The antibody in this design run covers a mostly helical surface of a HEPN domain-containing protein from Acidianus. One stretch near the target's N terminus and another near its C terminus form the patch, which mixes hydrophobic side chains with charged and polar ones.

Target sequence: MNTSSLASEFILRSLRNLKEAREAYDDGDKYYTLIRLNECLSNISNAILALYGVYLIEGDPISSLGYLIETRDLDEKSKSLILEIQELERNINVINYFDESSLKSPSVLARDKDLGSFLEKVTKIFEIVQNIFDEFHP

Starting antibody Fv: VH: DVKLVESGGGLVKPGGSLKLSCAASGFAFRTRWMSWVRQTPEKRLEWVAIIEHDGSEKYYSDSVKGRFTISRDNAKNTLYLQMSSLKSEDTAMYYCTRLGVGAGGYFYIDYWGQGTSVTVSS VL: DIQMTQSPASLSASVGETVTITCRASGNIGSVVAWYQQKQGKSPQLLVYNANRLKDGVPSRFSGSGSGTQYSLKINSLQPEDFGSYYCQHYYSYPWTFGGGTKLEIK

A model of the two together, with the target as the first chain:
């Protein structure tokens, strides 16, 4: 399997997710904005994994980025990027039914989040990953 | 390094046709939206056309719609602009441009080629 | 269509001065604005996108600002290599339109 071809597919999926998140954000659909941003981070994570020859059949690609930190000799910039993706995902992950600590529904939790900031951060992460791919796959 | 090298410009009579090419290197051409922008002799910049990474969506300025066709060959890393029914107003330097994605999914031009000159004159 | 009105059309300044170039959009463009530099005989190059994001490698003496319909490019402490033409552009909607340009010349 061509790792360059697979990584580019994930990059293109993440671009679609990002555009859809912006559309949901502009429409005032805060819950759907968070869903699309999470999907974007998952596709970005799969793009990174594909660059290192890692292909998930099952499991969460965002949490699987830790595997690269543990098993590969990554520079500090790449480690920092991975940690930022995982931190951001924790902040945008949508609870399906109930948050026991706050007794808030997923829809109420979405209202409390700074969605504009999340959109900007995910967009910046996308730009970084696309440029990394461009550097190594001319 | 990102490189965009245009070719195919020249002198053509009104009503004539030209096909511009842009050879791309130094990036993953097949993942990028691309566009053409032209600069008139008066130094005005005018957007011409934009094309999706796989060629499935294309958009044109009103001044060229129906006369120009943007296309791409991802196997050759090449962008094209087929120009037909050329007018004197089409005289310009034509730039191949690569697009980046900004906040909210809006496309901006992050690299410009060197340009190829098109002169439409009797 | 959204039109970009750029001012001034020409500007003379000395090395070390600070200059500001402005663009006004005919409608709200949500900070979806880029600024380009074109040196004599060269193609344009991106300086700023999203109104205030500096492209990697562009000197920090360049900055962009604005919102709604009013946008500015500021160049602090002009250097000899900064002279040339500057263009704003919105990419909020089709058609994309550019400002008319500002020629920045040595005084």
């Amino acid at each position: 399997m061509n790792t360059s071809s697979l990584a580019s597919e994930f990059i293109l999926r993440s671009l679609r997710n990002l555009k859809e998140a912006r559309e949901a954000y502009d429409d005032g659909d805060k819950y759907y904005t968070l869903i699309r941003l999470n999907e974007c981070l998952s596709n970005i994570s799969n793009a990174i994994l594909a660059l290192y020859g890692v292909y998930l059949i099952e499991g969460d690609p965002i949490s699987s980025l830790g595997y690269l930190i543990e098993t590969r000799d990554l520079d500090e910039k790449s480690k920092s990027l991975i940690l930022e993706i995982q931190e951001l995902e924790r902040n945008i992950n949508v609870i399906n039914y109930f948050d026991e600590s706050s007794l808030k529904s997923p829809s109420v939790l979405a209202r409390d989040k700074d969605l504009g900031s999340f959109l900007e951060k995910v967009t910046k992460i996308f730009e970084i990953v696309q440029n990394i791919f461009d550097e190594f796959h001319p | 390094d990102v490189k965009l090298v245009e070719s195919g410009g020249g002198l053509v009579k009104p009503g004539g046709s030209l096909k511009l090419s842009c050879a791309a290197s130094g990036f993953a051409f097949r993942t990028r939206w691309m566009s053409w922008v032209r600069q008139t002799p008066e130094k005005r910049l005018e957007w011409v056309a934009i094309i999706e990474h796989d060629g499935s969506e294309k958009y044109y300025s009103d001044s060229v719609k129906g006369r120009f066709t943007i296309s791409r060959d991802n196997a050759k890393n090449t962008l094209y602009l087929q120009m037909s029914s050329l007018k004197s107003e089409d005289t310009a330097m034509y730039y191949c441009t690569r697009l980046g994605v900004g906040a909210g999914g809006y496309f901006y031009i992050d690299y410009w080629g060197q340009g190829t000159s098109v002169t439409v004159s009797s | 269509d959204i039109q970009m009105t750029q001012s001034p059309a020409s500007l003379s300044a000395s090395v070390g001065e600070t200059v500001t170039i402005t663009c006004r959009a005919s409608g709200n463009i949500g900070s979806v604005v880029a600024w380009y530099q074109q040196k004599q005989g060269k193609s344009p190059q991106l300086l700023v996108y999203n109104a205030n994001r500096l492209k990697d490698g562009v000197p920090s003496r360049f900055s962009g600002s604005g919102s709604g319909t009013q946008y500015s490019l500021k160049i602090n402490s002009l250097q000899p290599e900064d002279f040339g033409s500057y263009y704003c552009q919105h990419y909020y909607s089709y058609p994309w339109t550019f400002g008319g340009g500002t020629k920045l010349e040595i005084k």

Residues are numbered sequentially along each chain, not by an antibody numbering scheme. All structures and affinities here are predictions, with no experiment behind them. Each mutant is compared with its parent, the best design up to that point. The first parent is the starting antibody, which has no reliably modelled position on the target.

## A phenylalanine in CDR-H1

What happens when heavy-chain F27->G removes an aromatic side chain? Predicted affinity falls, and the parent stays. Neither antibody is placed reliably, so no lost contact can be named. Glycine may leave the loop less well supported, but that is an inference from general chemistry.

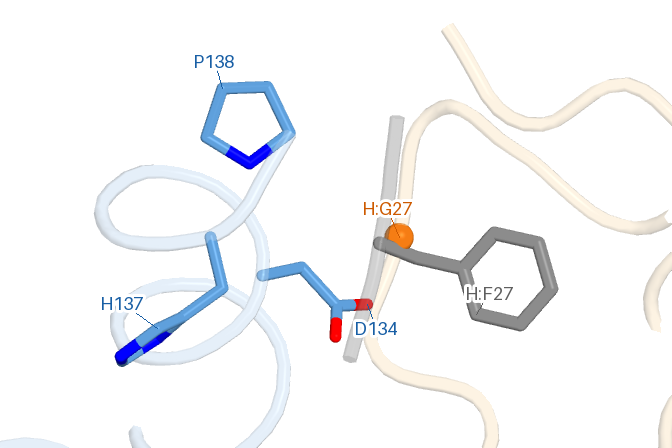
Heavy-chain F27->G near target D134, H137 and P138, with the old side chain in gray, the new in orange and target residues in blue. In every panel, a dashed line is a polar contact in that particular model; some don't hold up in repeat predictions, and the text doesn't count them.

## CDR-H3 and CDR-L2 together

How does the antibody respond to heavy-chain G102->L / light-chain R53->Y? Its predicted affinity drops, so neither substitution is kept. The pair adds bulk to CDR-H3 and takes a positive charge from CDR-L2. The binding position remains uncertain, and the two effects cannot be separated.

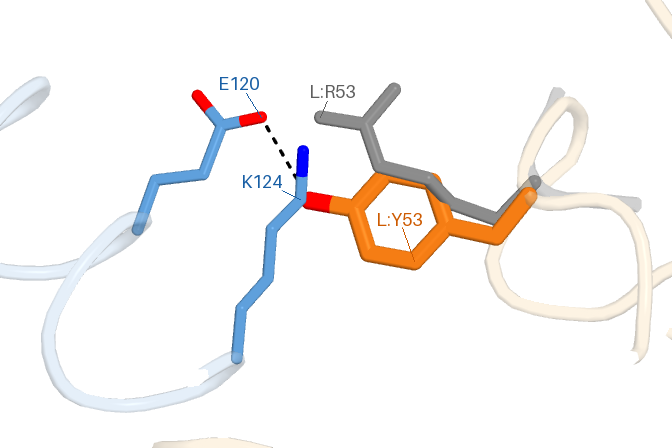
Light-chain R53->Y, shown with target E120 and K124.

## Tyrosine at position 31

Tyrosine is common in antibody binding sites, so what does heavy-chain T31->Y do in CDR-H1? Predicted affinity falls and the threonine stays. With no dependable model of either complex, contacts cannot say why the larger, aromatic side chain fares worse.

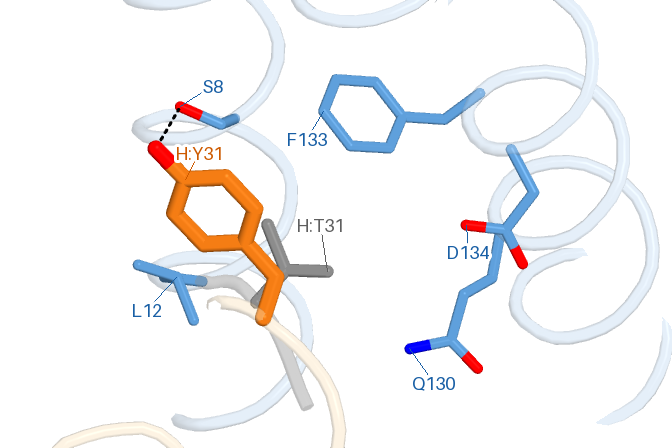
Heavy-chain T31->Y beside target S8, L12, Q130, F133 and D134.

## The base of CDR-H3

What follows from heavy-chain R98->Y? Predicted affinity declines, leaving the parent in place. An arginine here often helps shape CDR-H3, and tyrosine may fill that role poorly. This remains conjecture, since neither version docks in a trustworthy way.

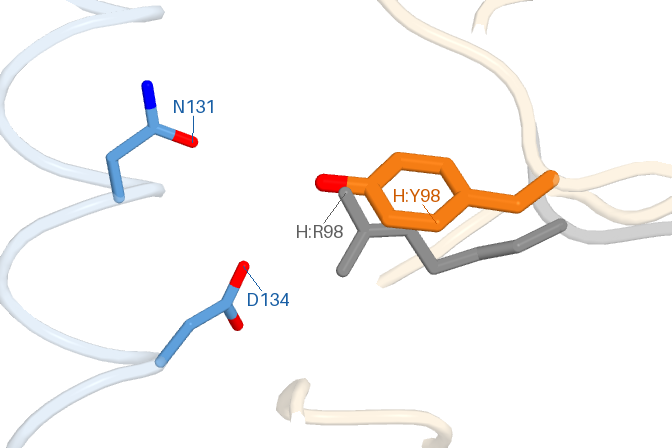
Heavy-chain R98->Y with target N131 and D134.

## A phenylalanine in CDR-H3

Does it matter if heavy-chain F107->I exchanges a flat ring for a branched hydrophobic side chain? It does: predicted affinity falls, and the substitution is discarded. The antibody's placement is unresolved before and after, so the cause is unknown.

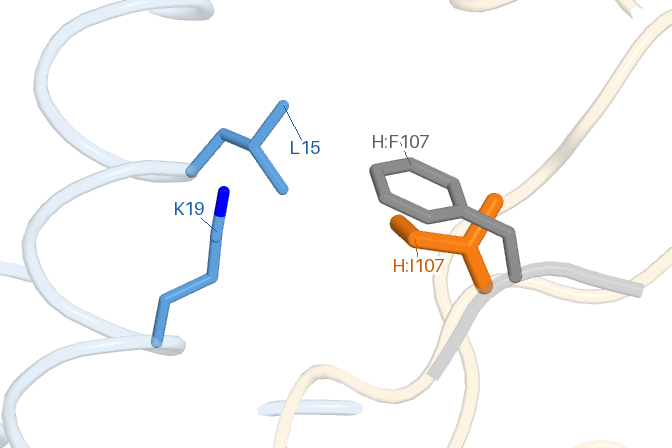
Heavy-chain F107->I near target L15 and K19.

## An amide in CDR-H3

What comes of heavy-chain A103->N? Predicted affinity rises sharply, and this mutant becomes the parent. The antibody now has a credible position on the target, with the asparagine just grazing target R22, E120 and T123.

An amide can both donate and accept hydrogen bonds, which plausibly suits such polar neighbours better than alanine's methyl group. These light contacts do not explain a gain of this size on their own, however.

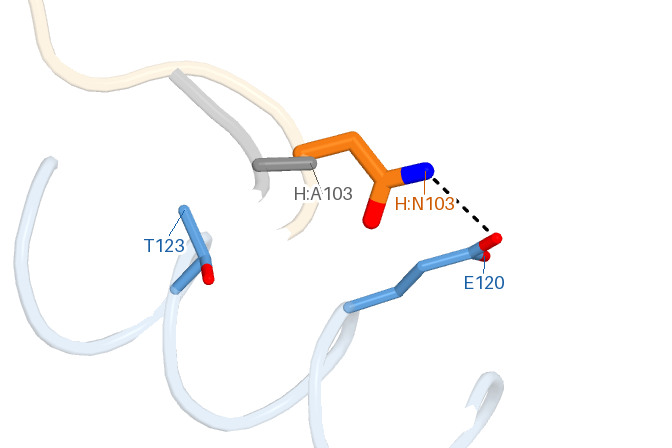
Heavy-chain A103->N alongside target E120 and T123.

## A shorter acid in CDR-H2

How much does heavy-chain E57->D matter? Predicted affinity is essentially unchanged, and the parent is retained. The charge is conserved, and neither side chain keeps a stable contact with the target. Elsewhere, heavy-chain R30 gains a hydrogen bond to the backbone of target S4, with no evident net benefit.

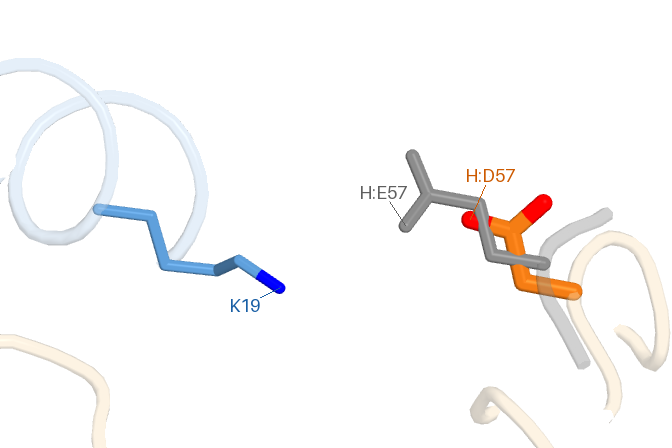
Heavy-chain E57->D, shown with target K19.

## Leucine at position 31

What does heavy-chain T31->L do to the current parent? It raises predicted affinity and is carried forward. Threonine rested against target S8 and F133, with a backbone hydrogen bond to target Q130. Leucine lacks that bond in this model, but it keeps the other contacts and also reaches target I11 and L12.

The likely benefit is fuller burial of a hydrophobic patch. Size alone seems insufficient, given the earlier tyrosine result, although that mutant had a different parent.

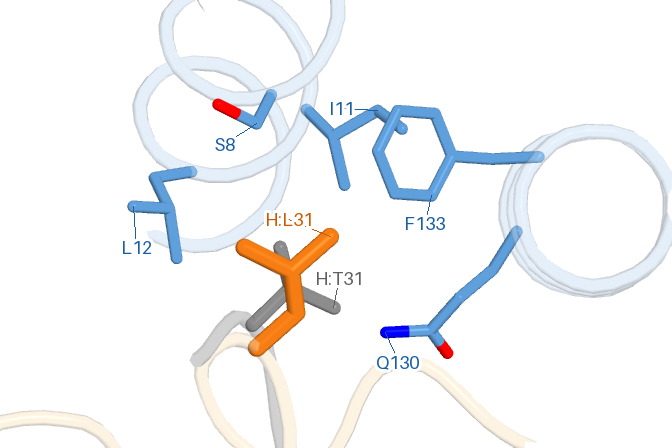
Heavy-chain T31->L among target S8, I11, L12, Q130 and F133.

## Serine in CDR-H1, lysine in CDR-L2

What is the effect of heavy-chain L31->S / light-chain R53->K? Predicted affinity falls steeply, and the parent stands. In the parent, heavy-chain L31 lies against target S8, I11, L12 and F133, while light-chain R53 forms a salt bridge with target E120. The mutant can no longer be placed reliably.

Serine is probably too small and polar to replace leucine on this patch. Lysine keeps arginine's charge but changes its reach and geometry, so it may also contribute.

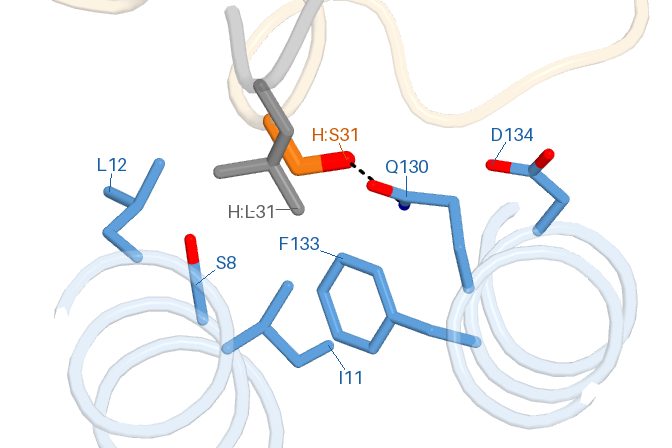
Heavy-chain L31->S with target S8, I11, L12, Q130, F133 and D134.

## Leucine in CDR-H3, alanine in CDR-L1

How does heavy-chain G104->L / light-chain V32->A fare? Predicted affinity goes down, and both are dropped. The glycine made a backbone hydrogen bond to target T123, whereas leucine leans on target Y25 and L119. Light-chain position 32 has no lasting target contact in either form.

Heavy-chain E52 gains a salt bridge with target K19, but CDR-H3 loses ground. Its V101 leaves target L15, its N103 loses a backbone hydrogen bond to target R22, and its Y106 loses a hydrogen bond to target D26. The added bulk may displace the loop, though an indirect effect of the light-chain substitution cannot be excluded.

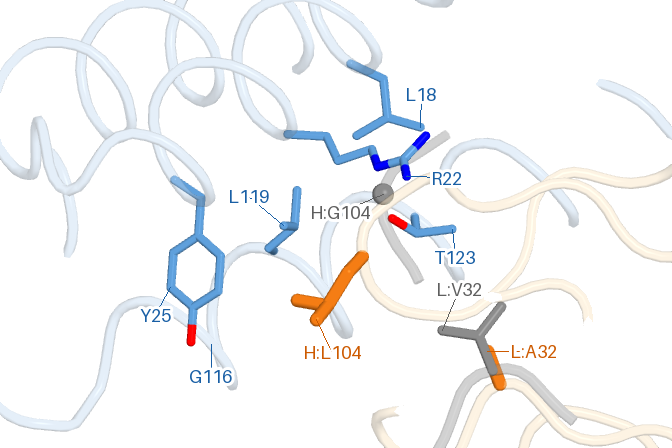
Heavy-chain G104->L / light-chain V32->A, with target L18, R22, Y25, G116, L119 and T123.

## Glycine in CDR-H2, tryptophan in CDR-H3

What happens with heavy-chain S56->G / G105->W? Predicted affinity rises, making this mutant the new parent. Position 56 makes no consistent target contact before or after. At 105, glycine only brushed target L18 and K19, while tryptophan settles against target L15, K19 and R22. Its broad ring suits both leucine and the long hydrocarbon stems of lysine and arginine.

Heavy-chain L31 gains a backbone hydrogen bond to target Q130, and heavy-chain V101 gains contact with target T123 and a backbone hydrogen bond to target E127. Hydrogen bonds from heavy-chain R32 to target Q130 and from heavy-chain Y106 to target D26 disappear. Tryptophan offers a plausible explanation, but neither substitution is tested alone, so the gain belongs to the pair.

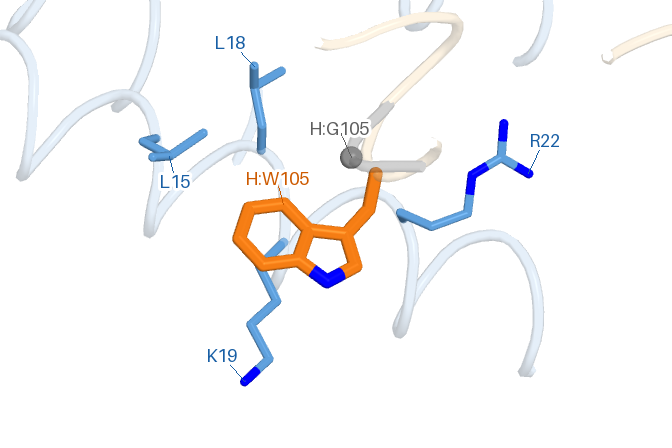
Heavy-chain G105->W next to target L15, L18, K19 and R22.

## A histidine in CDR-H2

Heavy-chain H53 sits against target L12, so what does H53->L do? Predicted affinity falls, and histidine is kept. The new leucine only skims target L12 and L15. Heavy-chain R30 gains a hydrogen bond to target S8, but heavy-chain V101 loses its contact with target T123. The flat ring apparently fits better: a more hydrophobic side chain helps little if its shape prevents close contact.

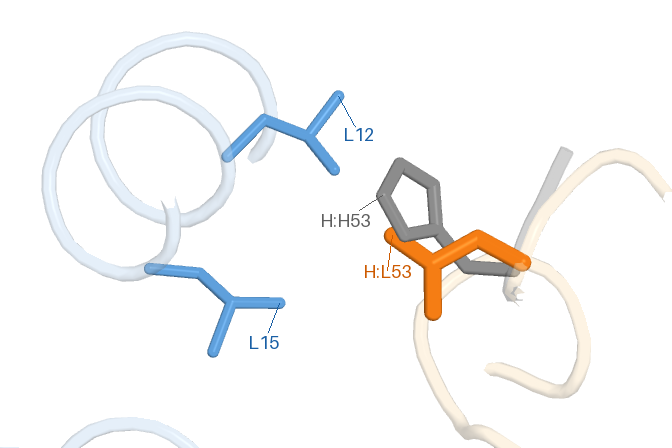
Heavy-chain H53->L facing target L12 and L15.

## Two neighbours in CDR-H1

What results from heavy-chain L31->S / R32->K? Predicted affinity plunges, and the parent remains. Before the change, the leucine covers target S8, I11, L12 and F133 and bonds to target Q130 through its backbone. The arginine lies along target Q130 and hydrogen-bonds to target N131. Afterwards, the complex has no dependable arrangement.

Both mutants containing L31->S fall far, which casts suspicion on the serine. Each carries a second substitution, however, so neither isolates it.

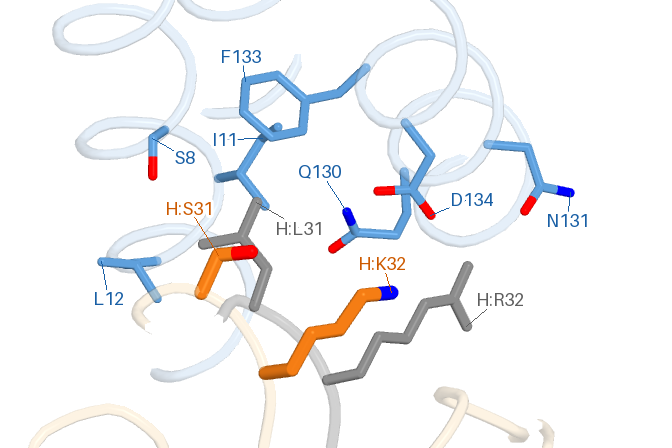
Heavy-chain L31->S / R32->K with target S8, I11, L12, Q130, N131, F133 and D134.

## Serine at position 32

What does heavy-chain R32->S do alone? It causes a large fall in predicted affinity and is not kept. Serine hardly reaches target Q130, and the hydrogen bond to target N131 is gone. The backbone hydrogen bonds from heavy-chain L31 to target Q130 and from heavy-chain V101 to target E127 also vanish. A new hydrogen bond from light-chain Y49 to target E127 does not compensate.

Arginine's length and hydrogen-bonding tip probably help seat both heavy-chain loops. The earlier lysine mutant fits that reading but cannot confirm it.

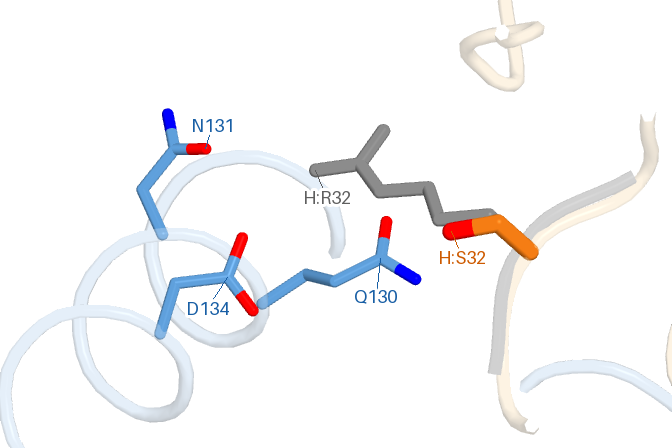
Heavy-chain R32->S near target Q130, N131 and D134.

## The resulting antibody

The best design carries heavy-chain T31->L / S56->G / A103->N / G105->W and an unchanged light chain. Its predicted affinity is far above that of the starting antibody, and its interface is modelled with confidence.

Final sequence: VH: DVKLVESGGGLVKPGGSLKLSCAASGFAFRLRWMSWVRQTPEKRLEWVAIIEHDGGEKYYSDSVKGRFTISRDNAKNTLYLQMSSLKSEDTAMYYCTRLGVGNGWYFYIDYWGQGTSVTVSS VL: DIQMTQSPASLSASVGETVTITCRASGNIGSVVAWYQQKQGKSPQLLVYNANRLKDGVPSRFSGSGSGTQYSLKINSLQPEDFGSYYCQHYYSYPWTFGGGTKLEIK

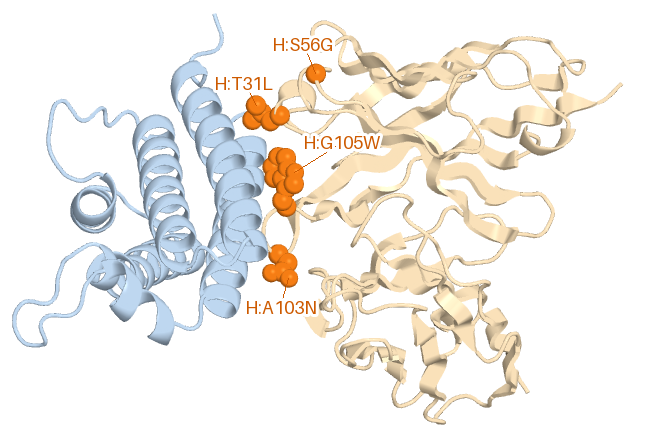
The whole final complex, with the target in pale blue, the antibody in pale orange and side chains that differ from the start as orange spheres.

## What this target asks of a binder

In CDR-H1, the predictions favor an aliphatic side chain, leucine, at heavy-chain 31 over target I11, L12 and F133. Beside it they favor arginine at 32, reaching target Q130 and N131. Heavy-chain A28 adds contact with target F133 and a backbone hydrogen bond to target D134, while the ring of heavy-chain H53 in CDR-H2 covers target L12.

In CDR-H3, they favor asparagine at heavy-chain 103, which hydrogen-bonds to target R22 in the final model. With less certainty, because the substitutions came in pairs, they favor glycine at 104, bonded through its backbone to target T123, and tryptophan at 105 across target L15, K19 and R22. Heavy-chain V101 meets target T123, F126 and E127, and heavy-chain Y106 and Y108 engage target R22 and E127 respectively. Light-chain Y49, a framework residue, hydrogen-bonds to target K124.

The predictions argue against serine at heavy-chain 32, leucine at 53 and, more tentatively, serine or tyrosine at 31 and bulk at 104. Overall, they favor close-fitting hydrophobic contacts that preserve the surrounding network of hydrogen bonds.